Point mutations in a nanobody designed against a bacterial acetyltransferase

The target was a bacterial acetyltransferase, or possibly one domain of it, with the sequence: MISTHNNAKLIIGSNCGFSGTVIGCFSEIIIESNVKCGANTLITDGDWHFNDVRSSPPRPIYIEENVWIGVNVIVLKGVRIGRNSVIGAGSVVTKNIPSNVIAAGNPCRVIKKITHFDNA

The starting binder was a nanobody (VHH) of 115 residues: QVQLQESGGGLVQAGGSLRLSCAASGSVSDTDFWTWYRQAPGKQREWVATMRSGGKKSYASSVEGRFTLSRDNAKNTVYLQMNSLKPEDTAVYYCNLDANFEDYWGQGTQVTVSS

This is the structural model for those sequences.
Amino acid sequence: MISTHNNAKLIIGSNCGFSGTVIGCFSEIIIESNVKCGANTLITDGDWHFNDVRSSPPRPIYIEENVWIGVNVIVLKGVRIGRNSVIGAGSVVTKNIPSNVIAAGNPCRVIKKITHFDNA
Amino acid sequence: QVQLQESGGGLVQAGGSLRLSCAASGSVSDTDFWTWYRQAPGKQREWVATMRSGGKKSYASSVEGRFTLSRDNAKNTVYLQMNSLKPEDTAVYYCNLDANFEDYWGQGTQVTVSS
């Protein structure tokens, strides 16, 4: 399911795969090429309830090329996920994830660097 | 740490142009992301435009075709050229730099567009 707010921009690159991903776009979400998302993933750049005093402003999400997002992952506003990184299943991504890493957890944290790529 | 300085704001009549600058105090990479936001009185801050790795650019639909991003890597500076300005473009404009996946914010510069 994709939900876009007024004046929001959603861009999805080529060769991406989504399996029951929910995208809530309130500013900008760019998902670059060859991104794969597992089932039941939520990607949202806003808090959905703008009139609630606990809500903060939307901030764009950028998921760079060749990122693999596991099942049941939540990617929250303002997050940039760098190229080639892998996000482990069940993670809650609240902060930027560098390129070329495996990250997981709630909150999501870097576990290790990726130094070899099978399909470079 | 990186500090950002916005400049170039001011008062302009509708239809006019301004060029905003955001200069970083430290070294920046061409893989860093620069983002402009704006906040009008009584409204939430909204996304305006982003320059991504390799100089790729995107714009909010409300400004596309009127605003243009550019950068000067030697000066560690990004520019927002704002043409065909409208009263609804009146806001404080903020620069954000995502350098090596760390966020930095400027203090903002006021843009006022009179009818």

Residues were numbered sequentially along each chain, without an antibody numbering scheme. The site on the target combined strand residues Lys9, Glu28, Ile30 and Tyr62 with loops bearing Glu32, Pro57 to Pro60, Arg80 and Asn96 to Pro98. The nanobody met it with all three CDR loops and part of its framework. All structures and changes in binding described here came from computation, and none was measured. Each mutant was made from the best design so far, the current lead, and compared with it.

Mutating Phe33 to Glu in CDR1 was predicted to be strongly deleterious. The phenylalanine had packed against the target's Tyr62 and Arg80, whereas the mutant could not be placed reliably on the target. Glutamate might in principle pair with an arginine, but it lacks the flat face that lets a ring lie against both neighbours.

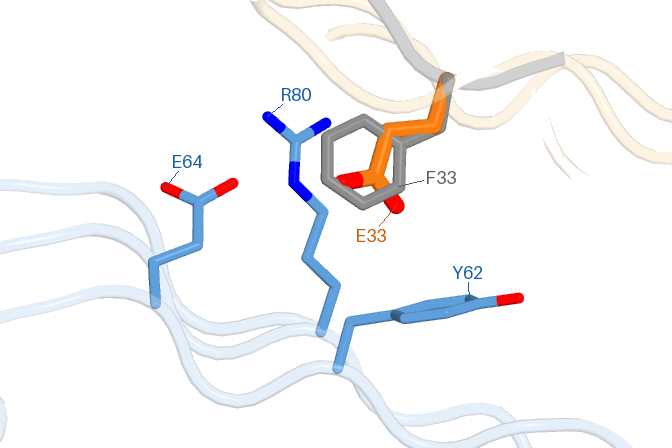
Phe33 to Glu, laid onto the earlier pose near Tyr62, Glu64 and Arg80, with the old side chain in gray, the new one in orange and target residues in blue. These views use one predicted model apiece and draw its polar contacts as dashes; the text follows the consensus of the predictions, so the two can differ.

With Glu102 to Gly in CDR3, computed binding went down. The glutamate had only grazed the target's Asn96, yet the mutant had no dependable binding mode. So small a contact did not explain the loss, although glycine may have made the loop too flexible.

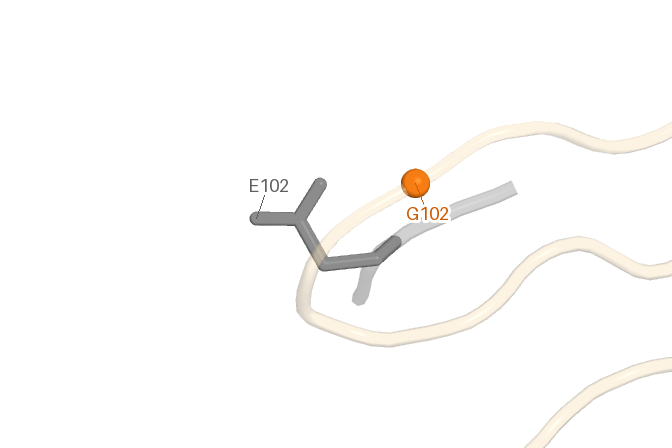
Glu102 to Gly, with no target residue close enough to be drawn.

Phe33 to Asp was predicted to be very harmful. Again the ring that lay against the target's Tyr62 and Arg80 was removed, and the complex could not be modelled with confidence. Both acids probably failed to replace that packing, and their charge may also have been unwelcome near the target's Glu64.

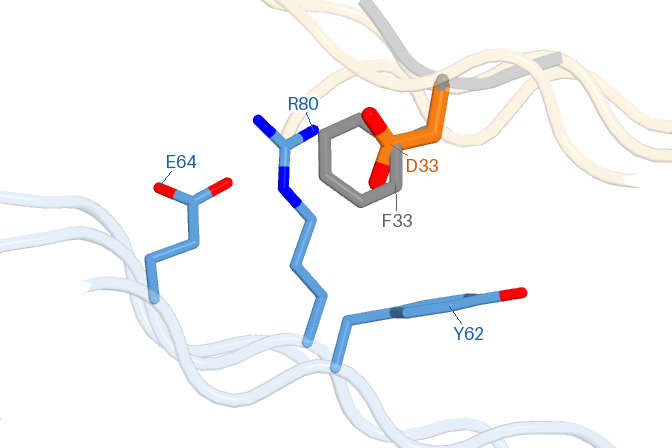
Phe33 to Asp, laid onto the earlier pose near the target's Tyr62, Glu64 and Arg80.

The CDR1 mutation Thr31 to Glu was predicted to be beneficial. Position 31 kept its backbone hydrogen bond to the target's Arg80, and the longer, negatively charged side chain added a salt bridge with the target's Arg83. Gaining a charge pair without giving up the existing bond was the likely advantage. This mutant became the current lead.

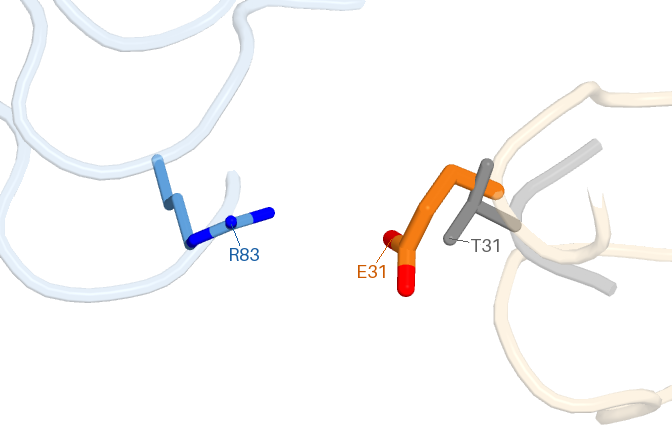
Thr31 to Glu beside the target's Arg83.

Changing Asp98 to Val in CDR3 lowered computed binding. Aspartate had formed a salt bridge with the target's Arg80 and a hydrogen bond with its Asn96, while valine, whose side chain can form neither, hardly reached them. Elsewhere, the binder's Tyr37 and Arg45 gained packing against the target's Pro60 and Pro57, respectively, and the backbone of its Phe101 bonded to Asn96. These gains apparently did not offset the lost polar contacts.

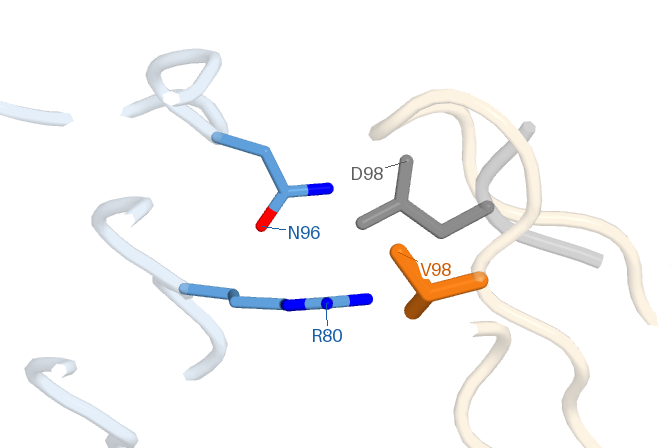
Asp98 to Val beside the target's Arg80 and Asn96.

For Phe101 to Leu, also in CDR3, computed binding fell sharply. In the current lead the ring rested on the target's Pro98, which leucine only brushed, although the binder's Arg45 gained contact with the target's Pro57. Aromatic rings stack well on proline, and a smaller, branched side chain seemed a poor substitute despite being hydrophobic.

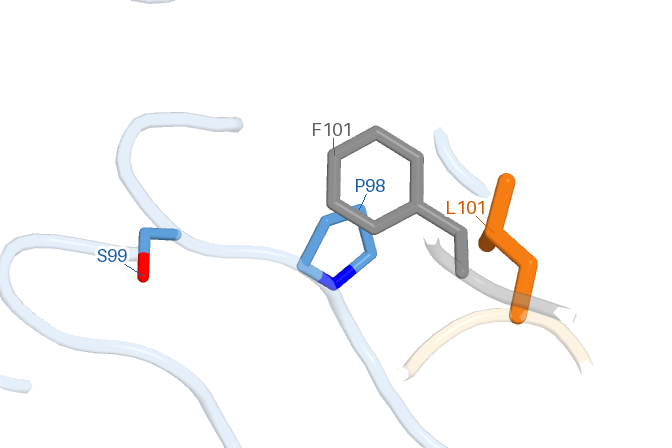
Phe101 to Leu beside the target's Pro98 and Ser99.

In CDR2, Ser58 to Asn was predicted to be highly deleterious. The serine hydroxyl had donated a hydrogen bond to the target's Glu28, whereas asparagine merely packed against that residue. An amide can also donate hydrogen bonds, so the difficulty probably lay in the size and geometry of the new side chain.

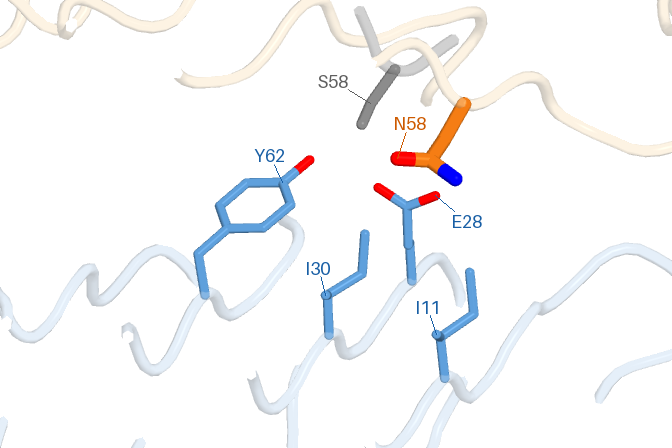
Ser58 to Asn among the target's Ile11, Glu28, Ile30 and Tyr62.

Replacing Arg52 with Lys in CDR2 brought a large drop in computed binding. Arginine had lain against the target's Ile30 and Tyr62, close to Glu32, and the lysine mutant gave no trustworthy model of the complex. Since the positive charge was preserved, the result suggested that arginine's reach and flat guanidinium group mattered too.

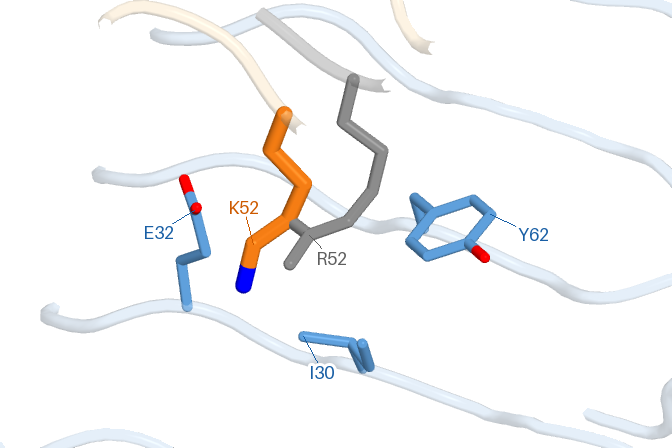
Arg52 to Lys near the target's Ile30, Glu32 and Tyr62.

Asp98 to Asn was predicted to be helpful. The salt bridge with the target's Arg80 became a hydrogen bond, and the bond from position 98 to the target's Asn96 disappeared. The binder's Tyr37, Arg45 and Phe101 gained the same contacts as in the valine mutant, so those alone could not account for the improvement. Keeping a polar link to Arg80 plausibly set asparagine apart from valine, but the contacts did not show why it surpassed aspartate. The mutation joined Glu31 in the current lead.

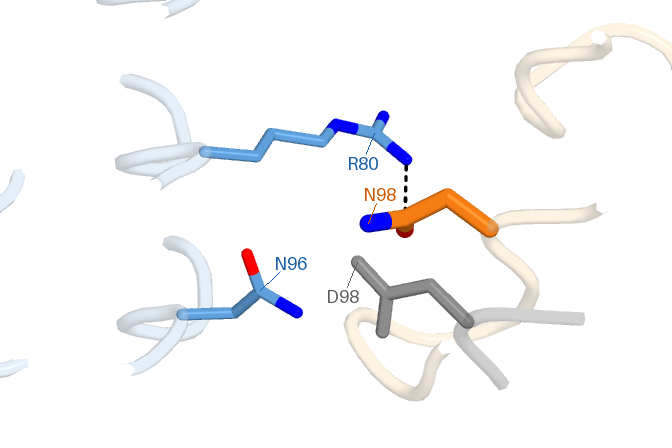
Asp98 to Asn beside the target's Arg80 and Asn96.

Phe101 to Leu, tested in this new background, was predicted to be severely harmful. Here the phenylalanine packed against the target's Arg80, Gly82, Asn96, Ile97 and Pro98, with its backbone bonded to Asn96. Leucine kept only a faint contact with Asn96. The rest of the binder's CDR3 also changed its contacts: Asn98 switched its hydrogen bond from Arg80 to Asn96, the backbone of Asn100 gained a bond to Asn96, and Asp103 lost one. The ring therefore appeared to anchor the loop.

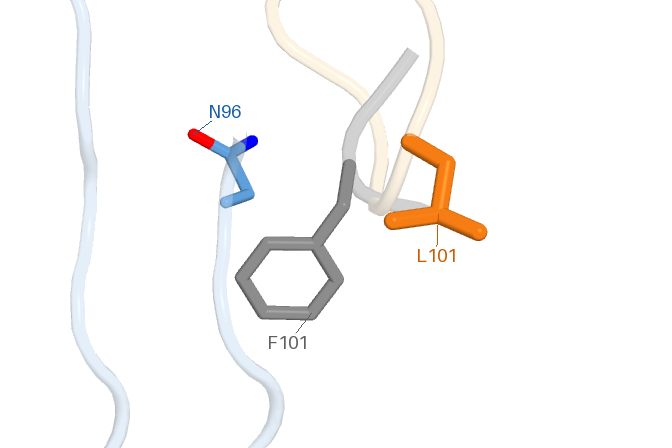
Phe101 to Leu near the target's Asn96, with the old binder laid onto the new pose.

When Phe101 was mutated to Arg, computed binding went down steeply. Of the ring's partners on the target, arginine retained only Pro98. The binder's Asn98 again traded Arg80 for Asn96, and Asp103 lost its bond to Asn96, while Lys56 gained a salt bridge with the target's Glu32. A long, charged side chain seemed no better able than leucine to fill a space suited to a ring.

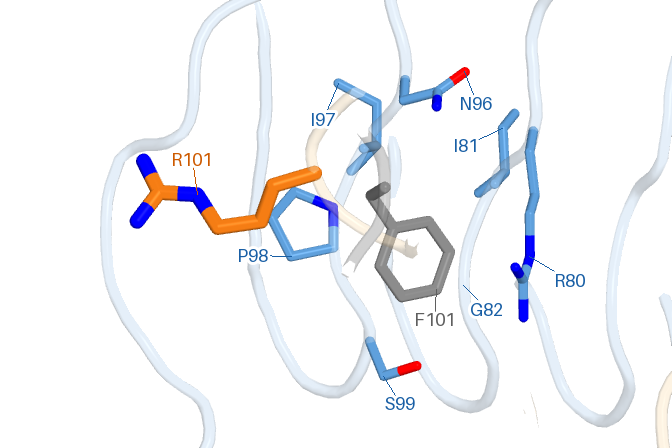
Phe101 to Arg among the target's Arg80, Ile81, Gly82 and Asn96 to Ser99.

The CDR2 mutation Tyr59 to Met was predicted to be neutral. Both residues formed a hydrogen bond to the target's Lys9 through the backbone, which probably explained why the side chain could be exchanged. The current lead kept its tyrosine.

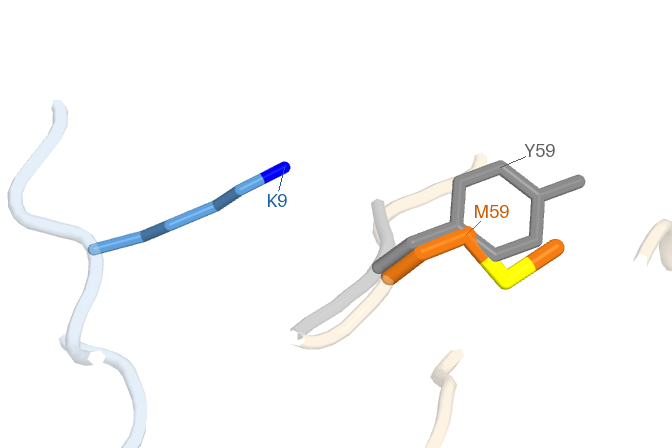
Tyr59 to Met beside the target's Lys9.

Ser58 to Asn, repeated with Asn98 in place, reduced computed binding greatly. As before, the hydrogen bond to the target's Glu28 gave way to simple packing. The same result in both backgrounds supported the view that a short hydroxyl side chain suited this spot.

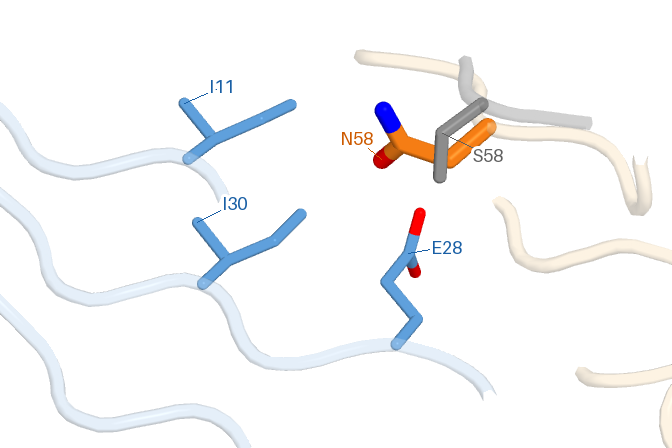
Ser58 to Asn near the target's Ile11, Glu28 and Ile30.

Mutating Lys56 to Pro in CDR2 was predicted to be harmful. Lysine had made only marginal contact with the target's Glu32, and proline made no lasting contact with the target. The cost may have come from removing a positive charge near that acid, or from proline constraining the loop that carried the binder's Arg52 and Ser58.

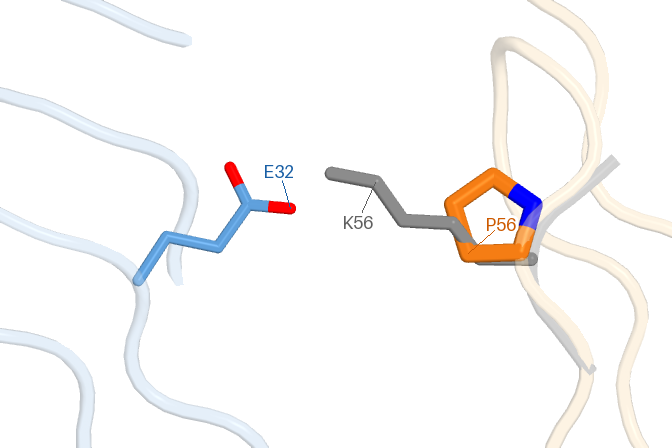
Lys56 to Pro near the target's Glu32.

With Phe33 to Tyr, computed binding went up. The ring still packed against the target's Tyr62 and Arg80, and the added hydroxyl formed a hydrogen bond with the target's Glu64. Unlike the acids tried here, tyrosine preserved the aromatic face and offered that glutamate a donor, which probably explained the gain. This mutant became the current lead, retaining Glu31 and Asn98.

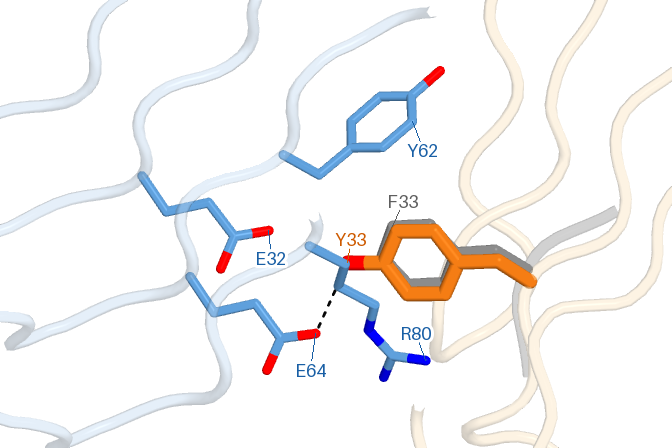
Phe33 to Tyr among the target's Glu32, Tyr62, Glu64 and Arg80.

Arg52 to Tyr was predicted to be strongly deleterious. Tyrosine maintained the packing against the target's Ile30 and Tyr62 but could not reproduce the salt bridge that arginine made with Glu32 in this lead. The binder also lost the contact of Tyr37 with the target's Pro60 and the salt bridge of Asp103 with its Arg59, while Gln44 gained packing on the target's Ser56. Together with the lysine result, this suggested that position 52 needed both a flat surface and a positive charge.

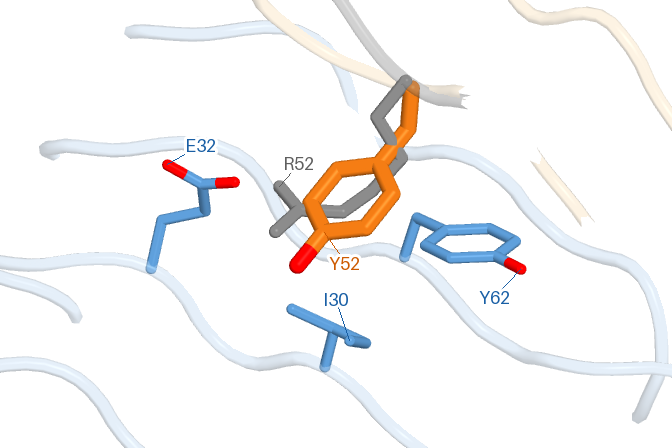
Arg52 to Tyr near the target's Ile30, Glu32 and Tyr62.

Changing Tyr33 to Gly caused a large fall in computed binding. It removed both the packing against the target's Tyr62 and Arg80 and the hydrogen bond to its Glu64, and the mutant's position on the target became uncertain. Because glycine introduced no charge, loss of the ring may also have been enough to explain the earlier results with the acids.

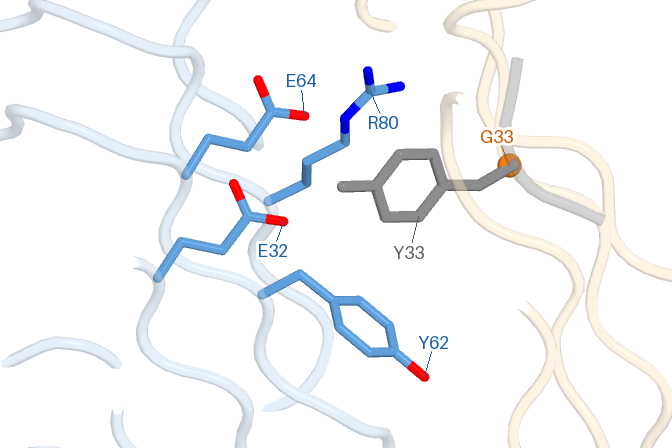
Tyr33 to Gly, laid onto the earlier pose near the target's Glu32, Tyr62, Glu64 and Arg80.

The best design overall carried Thr31 to Glu, Phe33 to Tyr and Asp98 to Asn. It was predicted to bind far better than the starting nanobody, with a confidently modelled interface. The salt bridge from Glu31 to the target's Arg83 was not seen in this final model, leaving the reason for that mutation's benefit in some doubt.

The final sequence was: QVQLQESGGGLVQAGGSLRLSCAASGSVSDEDYWTWYRQAPGKQREWVATMRSGGKKSYASSVEGRFTLSRDNAKNTVYLQMNSLKPEDTAVYYCNLNANFEDYWGQGTQVTVSS

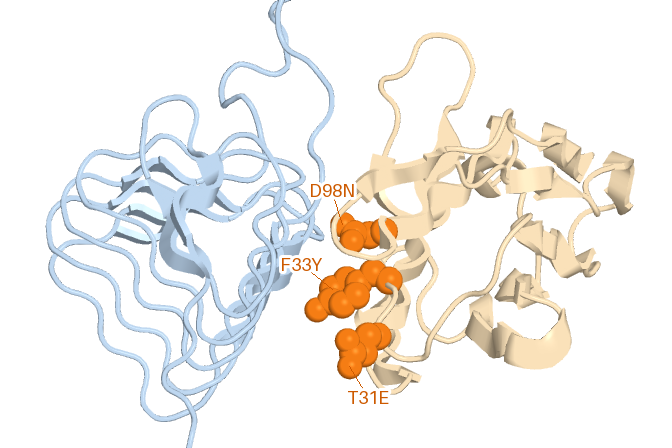
The final complex, with the target in pale blue, the binder in pale orange and the side chains that differ from the start as orange spheres.

Taken together, the predictions favored a binder with aromatic rings on either side of the target's Arg80. At binder position 33, tyrosine did best, covering the target's Tyr62 and bonding to its Glu64, while at position 101 phenylalanine filled the surface from Gly82 to Pro98. They also favored arginine at 52 against the target's Ile30, Tyr62 and Glu32, serine at 58 for its Glu28, a neutral amide at 98 for its Arg80, and glutamate at 31 near its Arg83. Position 59, which bonded through its backbone, tolerated methionine. The binder's framework added packing against the target's Pro57 and Pro60, but those positions were not varied.

The changes to avoid, according to the predictions, were removing either ring, placing valine at 98, and introducing proline at 56 or glycine at 102, even though the original residues at those last positions scarcely met the target. Chemical similarity was no safeguard: lysine for Arg52, asparagine for Ser58 and leucine for Phe101 each cost a great deal of computed binding.